# An antibody Fv against an Arm DNA-binding domain-containing protein

The binder covers a largely helical surface of an Arm DNA-binding domain-containing protein from Bacteroidales, where charged side chains flank a hydrophobic patch. All structures and binding outcomes described here come from computation, not measurement.

Target sequence: MATLKLTIFKAKVLKNGRHKIRVAVCHKRETSYIVTNFIIDSESQFKNGQVVKRPDASIMNTKLRNLLNEYQEALDSIKNPSLYDCSQLKNLIVHRCQSNTCPSFKEVSTTYVHIHQC

Starting Fv: VH: QVQLVQSGAEVKKPGSSVKVSCKASGGIFSNYAFSWVRQAPGQGLEWMGGIKLLFGFINYAQKFQGRVTITADESTSTAYMELSSLRSEDTAVYYCARSEGGRSVGGMSYWGRGTLVTVSS VL: DIQMTQSPSTLSASVGDRVTITCRASEGIEDDLAWYQQKPGKAPKLLIYKASNLQSGVPSRFSGSRSGTEFTLTISSLQPDDFATYYCQQYFNSPWTFGGGTKVEIK

Computed backbone of the complex, before any changes:
Amino acid sequence: MATLKLTIFKAKVLKNGRHKIRVAVCHKRETSYIVTNFIIDSESQFKNGQVVKRPDASIMNTKLRNLLNEYQEALDSIKNPSLYDCSQLKNLIVHRCQSNTCPSFKEVSTTYVHIHQC
Amino acid sequence: QVQLVQSGAEVKKPGSSVKVSCKASGGIFSNYAFSWVRQAPGQGLEWMGGIKLLFGFINYAQKFQGRVTITADESTSTAYMELSSLRSEDTAVYYCARSEGGRSVGGMSYWGRGTLVTVSS
Amino acid sequence: DIQMTQSPSTLSASVGDRVTITCRASEGIEDDLAWYQQKPGKAPKLLIYKASNLQSGVPSRFSGSRSGTEFTLTISSLQPDDFATYYCQQYFNSPWTFGGGTKVEIK
């Protein structure tokens, strides 16, 4: 069963040591990542799946929980997830959350996998 | 209580741009999708695009691609729509509307009162 | 783009009549369809979401249903407050699209 959780890459940092928070999509013993727009100042501000040690941590955690819940709803709407590899499943979760479409992959990005199940 | 307060009516010349604002109250602003829908006099509703800050999603109807820019500022809880290269056919009431989050909830449940934009020489 | 074909465009009815408005999607949209009511000079008001769910505060005389790609809004007994224009709208795929509208007028 595919799973979703919040994480950071400890070794992959932005300028001045900052980290983007990611959603890890675990499926078929592989992991793919959805980058979020949430940024923390150091790895010490992320513990046990939650933002800590900053004044706005409570608000950030509420938004992150809502974001994770919406991705979970998108995942739950996919009838046969076993038809997809991990990267394909991640892409479908993102597109379903945005507008519930099977993307027609063209010249947008080389990192996208073409999913044609519509 | 949820309110969407739009900026006032505008009269514009062809070729210019207009930027309409929509200030939202109620809930966490980034959790909601905000759409822009226009209605020309005596005509139906036309979705232009929308934004959802929680994910960084911005979508435009292809008809407006290249002329419309939708942005939002969470610090002021305000969404914006800018339409450039205005023509007389762009004369319409421009609505902002809010959708709840997630797939299990749908539709635009809260609407602004509309902003009349008149494009005339 | 998903096209929404709404019929009829105009409907004359009396208070107490059962009113049926239909909307057909050009392709499958699951249940991602909403119905709106709009009165002159006012913003649209959400009536139905997910094809058949009544929005909070909407009278129970309104109902929505789906058969494949065909969607129906029904007003079981028309009231004076119900004379308005009605729109369907899909939110299955971007761009979101509306039907052409149905004006319900006094007979």

Residues are numbered sequentially along each chain, not by an antibody numbering scheme. At the start, VH CDR-H1 lies against target T62, K63 and N66, while CDR-H2 covers target L67, E70 and Y71 and reaches C97 and Q98 on another helix. CDR-H3 meets target E70 and E73. Each trial is compared with the baseline, the best design up to that point.

## The CDR-L1 edge

The first trial, VL D32Y, replaces a CDR-L1 residue with no steady target contact. The variant is predicted to bind about as well as the baseline and is not kept. The pose shifts and VL N93 gains a hydrogen bond to target H95, but the tyrosine only grazes target S77 and R96, probably too lightly to matter.

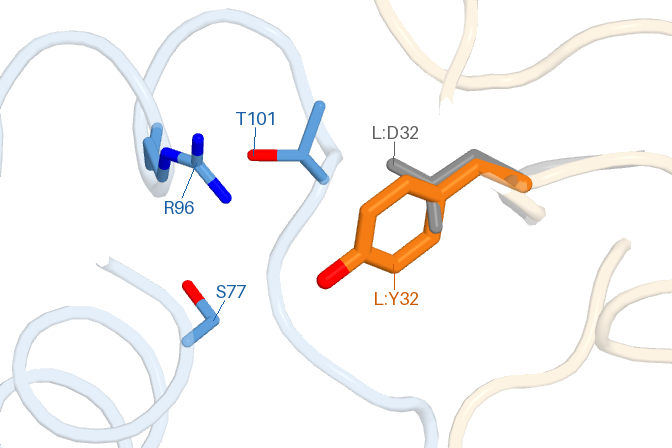
VL D32Y near target S77, R96 and T101, with the old binder laid onto the new pose, the old side chain gray, the new one orange and target residues blue. Dashes in these pictures mark polar contacts in a single prediction; the description keeps to bonds found in a majority of the models.

## VH loops along the K63–E73 helix of the target

VH L53P/G101T changes a CDR-H2 leucine that brushes target N37 and a CDR-H3 glycine that brushes target E70. The double mutant is a better predicted binder and becomes the baseline. VH P53 has no steady contact, but VH T101 hydrogen-bonds to target E70, and VH K52 and N59 gain hydrogen bonds to the backbone of target C97 and Q98, respectively. The threonine hydroxyl suits a carboxylate, and proline may stiffen CDR-H2, but neither mutation is tested alone.

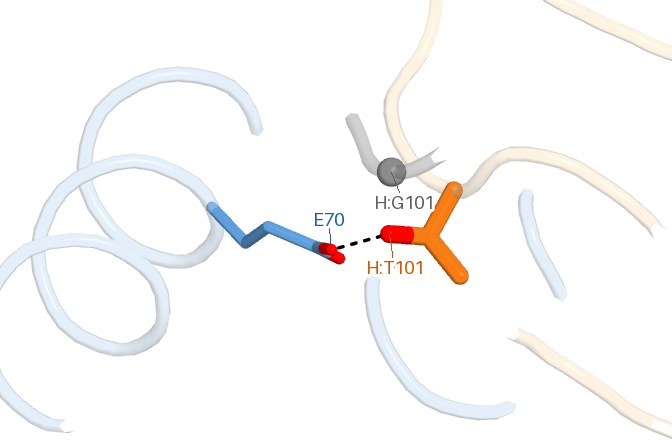
VH G101T beside target E70.

VH R103D reverses the charge of a CDR-H3 residue that makes a backbone hydrogen bond to target E73, rests on S77 and lies near the like-charged R96. By the model, the variant is far less likely to bind, and it is discarded. No reliable pose emerges. Any relief of repulsion from target R96 may be outweighed by placing an acid near E73.

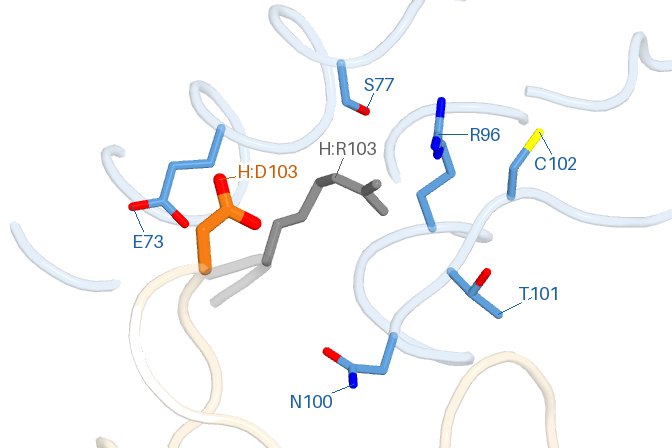
VH R103D laid onto the earlier design's pose, near target E73, S77 and R96.

VH L54I alters a CDR-H2 leucine nestled among target F38, K63, N66 and L67. This mutation is predicted to destabilize the complex greatly and is dropped. Isoleucine keeps target F38 and K63 but loses N66 and L67, although VH R103 gains a hydrogen bond to target N100. Branching closer to the backbone probably fits this hollow poorly.

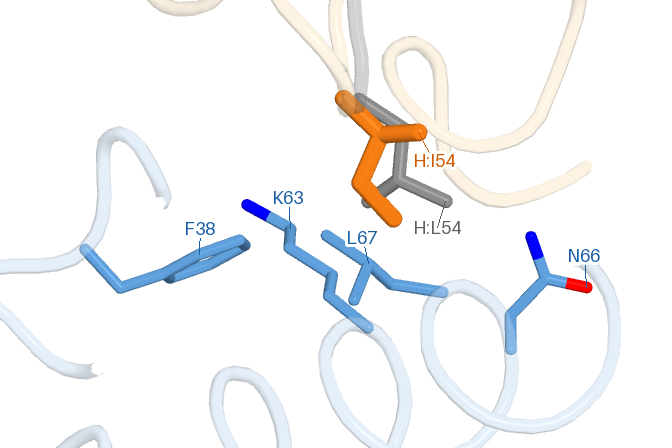
VH L54I among target F38, K63, N66 and L67.

In CDR-H1, VH I28F enlarges a side chain that lies against target K63. Predicted binding is essentially unchanged, so isoleucine stays. The ring makes the same contact and finds no new partner.

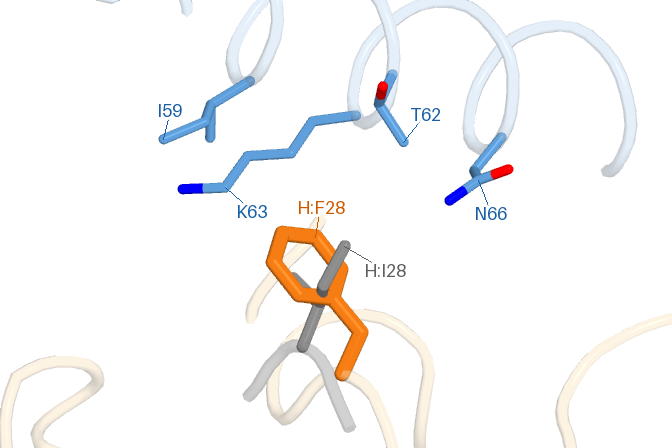
VH I28F near target I59, T62, K63 and N66.

## CDR-H2 at target C97 and Q98

VH F57H replaces a ring that sits against target V94, C97 and Q98. The variant scores below the baseline and is set aside. Histidine retains only target Q98, suggesting that a smaller, more polar ring covers this patch less well.

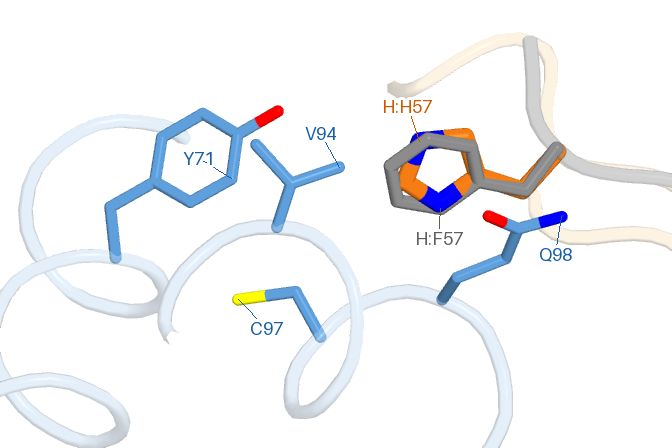
VH F57H near target Y71, V94, C97 and Q98.

VH F57Y/G102D changes the same ring together with a CDR-H3 glycine lightly touching target E70, E73 and N100. The pair is predicted to bind more weakly and is not adopted. VH Y57 hydrogen-bonds to target Y71 and keeps C97 and Q98 but loses V94, while VH D102 sits near the like-charged target E73. The VH I28 contact with target K63 and the VH R103 backbone bond to target E73 also disappear. Repulsion is a plausible cause, though the two mutations cannot be separated.

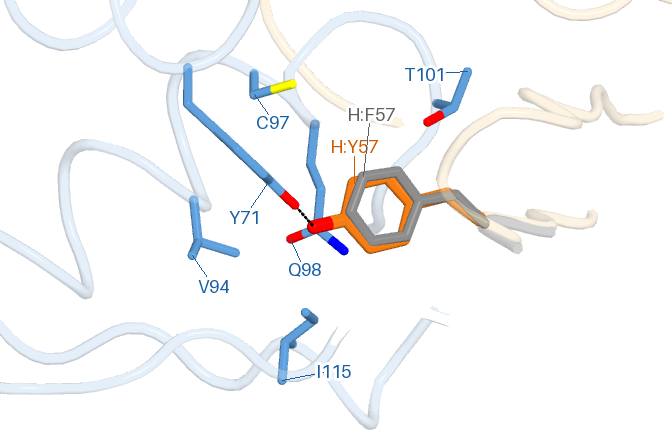
VH F57Y near target Y71, V94, C97 and Q98.

## CDR-H1 at target K63 and CDR-H3 at target E73

VH S30Y replaces a CDR-H1 serine that just reaches target K63. It is predicted to stabilize the complex and joins the baseline. Tyrosine packs against the lysine, although VH I28 loses its own contact there and VL N93 leaves target T101. An aromatic face likely suits lysine's long aliphatic stem and positive tip.

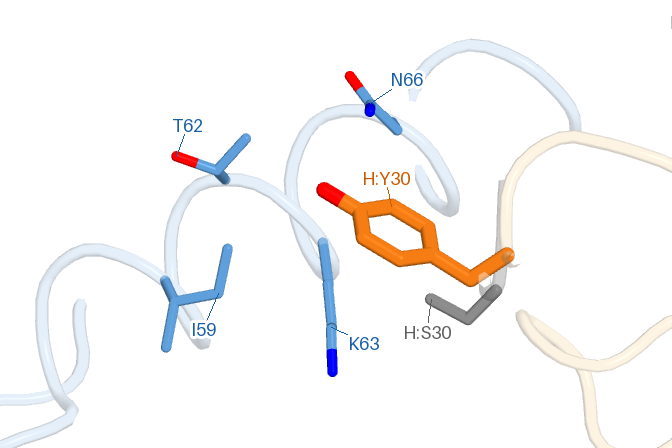
VH S30Y near target I59, T62, K63 and N66.

VH Y30N then exchanges that ring on target K63 for a small amide. The result is a much poorer predicted binder, and tyrosine remains. Asparagine hardly reaches the lysine, consistent with a need for broad contact.

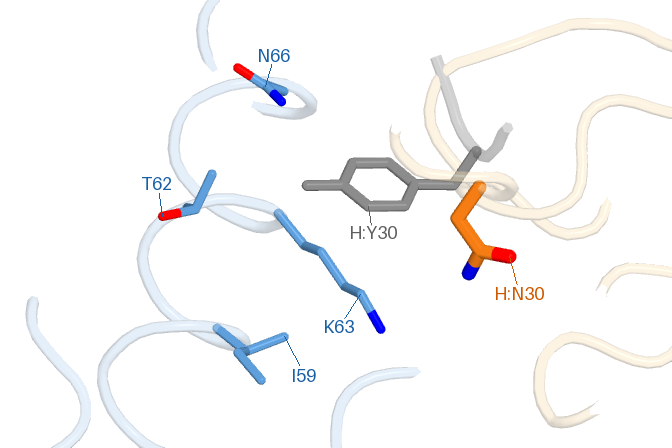
VH Y30N near target I59, T62, K63 and N66.

VH G102P constrains the CDR-H3 glycine that skirts target E70 and E73. The model makes this variant less likely to bind, and it is not retained. Proline presses on target E73, VH F55 gains a backbone hydrogen bond to target N37, and VL E30 forms a salt bridge with target R96. These gains do not explain the outcome; the loop may need glycine's flexibility or its backbone NH, which proline lacks.

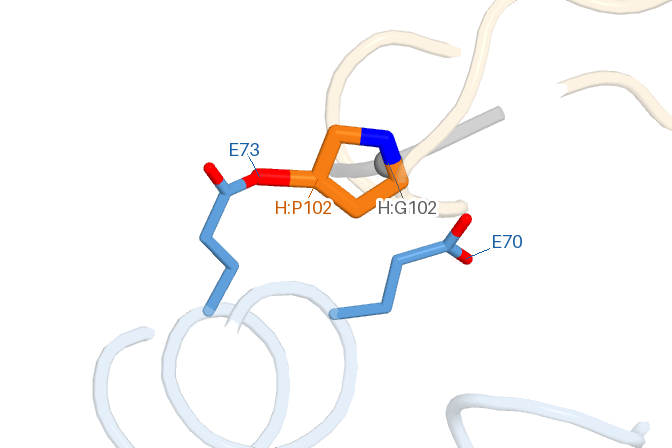
VH G102P beside target E70 and E73.

VH R103E is combined with VL S94Y, replacing an arginine lying on target E73 and S77 and a CDR-L3 serine on target N100. The combination scores far below the baseline and is discarded. In a shifted pose, VL Y94 contacts target Q98 and S99 and hydrogen-bonds to the Q98 backbone, while VH E103 only skims target E73. The parallel with VH R103D points to the acid, but the VL mutation may contribute.

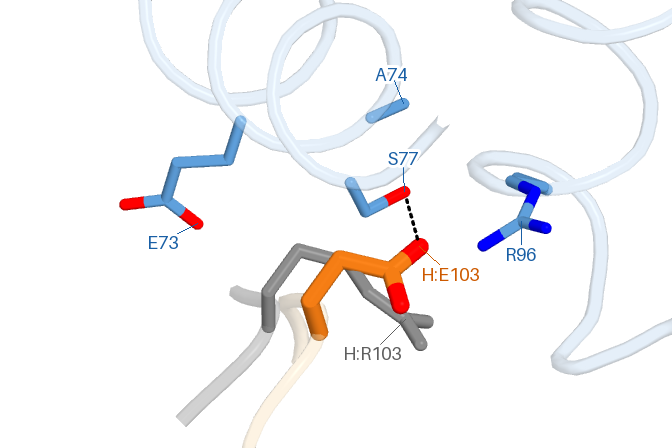
VH R103E near target E73, A74, S77 and R96.

VH Y30D puts an acid in place of the ring lying on target K63. Predicted binding is weaker, so the baseline stands. Aspartate both touches the lysine and forms a salt bridge with it. That may explain a smaller penalty than with asparagine, yet charge pairing apparently cannot replace the aromatic surface.

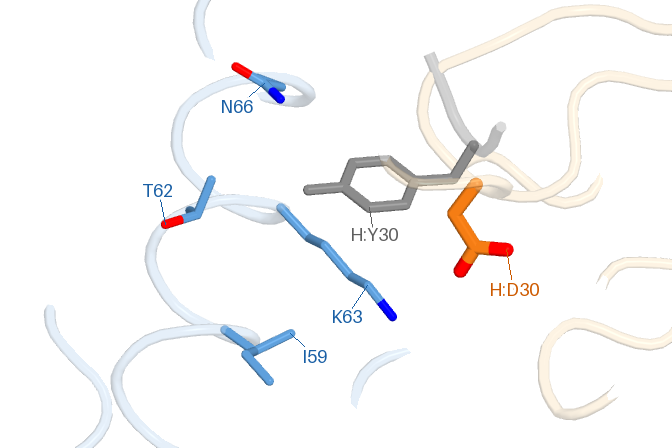
VH Y30D near target I59, T62, K63 and N66.

## Around target C97–C102

In CDR-L3, VL F92Y adds a hydroxyl to a ring resting on target Q117. The variant is predicted to bind more tightly and becomes the baseline. Tyrosine trades that contact for a hydrogen bond to the backbone of target C102, which may anchor VL to this loop.

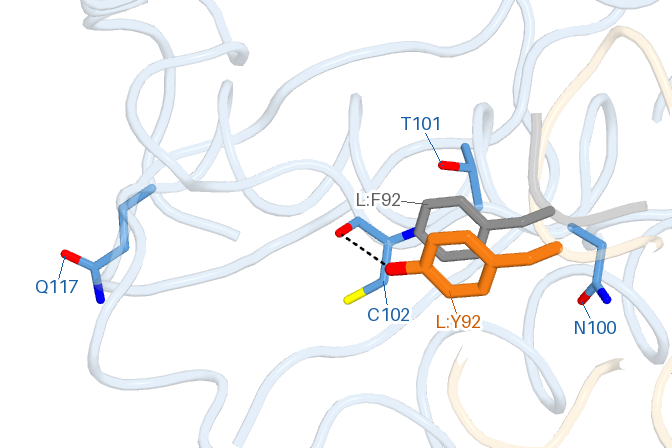
VL F92Y near target N100, T101, C102 and Q117.

VH F57M replaces the ring on target C97 and Q98 with a flexible chain. It is a far poorer predicted binder and is dropped. Methionine keeps only target Q98, the pose shifts, and VH R103 comes near the like-charged target R96. Hydrophobicity alone seems insufficient without phenylalanine's flat, rigid shape.

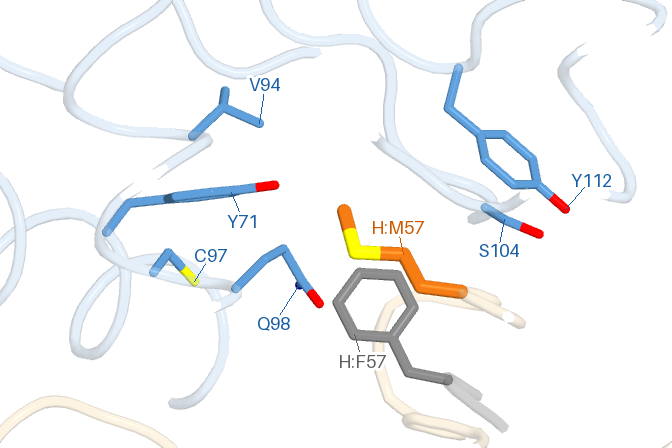
VH F57M near target Y71, V94, C97 and Q98.

VH K52R/V105T changes a CDR-H2 lysine, salt-bridged to target E70 and hydrogen-bonded to the C97 backbone, and a CDR-H3 valine on target N100. The pair scores below the baseline and is not kept. Arginine preserves both bonds and VH F55 gains contact with target C97, while threonine has no steady partner. The contacts do not establish which mutation is responsible.

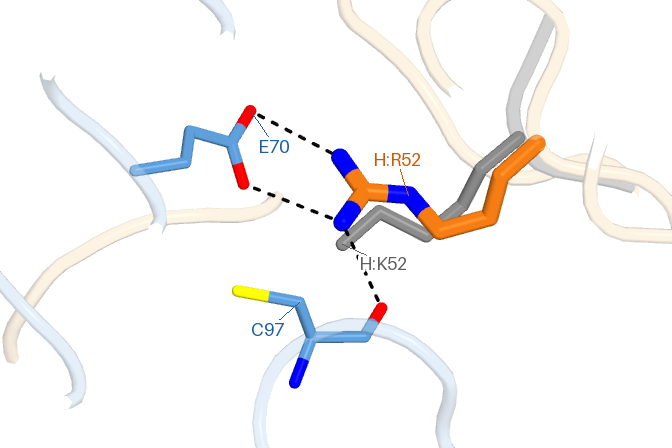
VH K52R beside target E70 and C97.

VH V105G removes the side chain lying on target N100 altogether. The variant scores about level with the baseline, and valine stays. Glycine only brushes target C102, so the valine contact appears dispensable. Its loss is therefore an unlikely sole explanation for the preceding result.

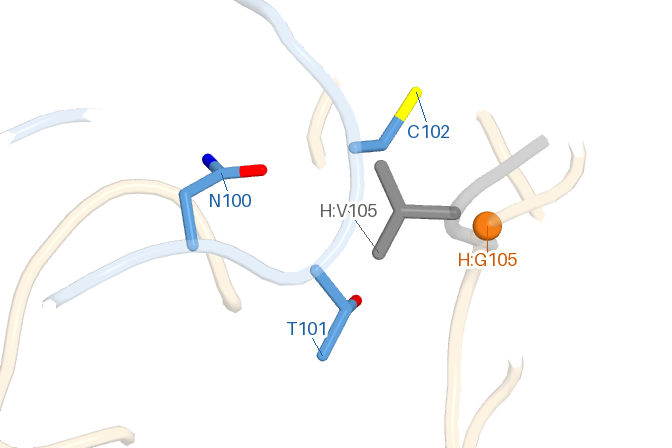
VH V105G near target N100, T101 and C102.

## The resulting complex

The best design carries VH S30Y/L53P/G101T and VL F92Y. It is a far better predicted binder than the starting Fv, and its interface is modelled with confidence.

Final Fv: VH: QVQLVQSGAEVKKPGSSVKVSCKASGGIFYNYAFSWVRQAPGQGLEWMGGIKPLFGFINYAQKFQGRVTITADESTSTAYMELSSLRSEDTAVYYCARSETGRSVGGMSYWGRGTLVTVSS VL: DIQMTQSPSTLSASVGDRVTITCRASEGIEDDLAWYQQKPGKAPKLLIYKASNLQSGVPSRFSGSRSGTEFTLTISSLQPDDFATYYCQQYYNSPWTFGGGTKVEIK

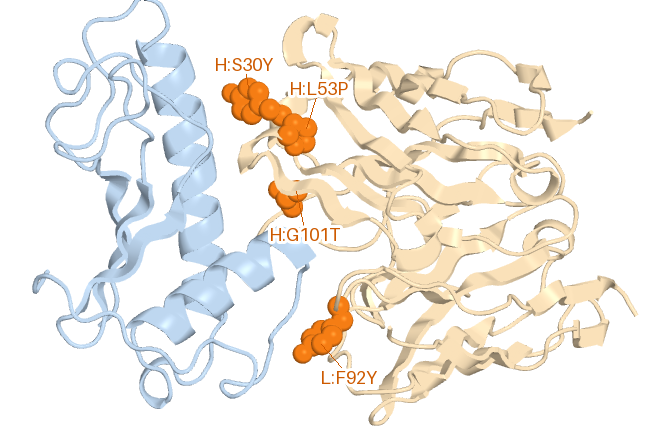
The whole final complex, with the target pale blue, the binder pale orange and side chains that differ from the start as orange spheres.

## What the target wants from a binder

The predictions favor a closely fitted hydrophobic CDR-H2, with leucine at VH 54 against target K63, N66 and L67 and phenylalanine at VH 57 against target C97 and Q98. They also favor tyrosine at VH 30 on target K63 and at VL 92, where it bonds to the target C102 backbone. Target E70 is served by VH K52, the VH G102 backbone and VH T101, whose predicted benefit is shared with VH P53. VH R103 holds target E73.

VH F55 on target L67, E70 and Y71 is never varied, so its importance is untested. The same holds for the polar links from VH N31, N59 and framework E74 to target N66, Q98 and K63, respectively.

The predictions argue against acids in CDR-H3 near target E73, most clearly at VH 103. They also disfavor proline at VH 102, isoleucine at VH 54, histidine or methionine at VH 57, and small polar residues at VH 30. The single mutations tried at VH 28, VH 105 and VL 32 make little predicted difference.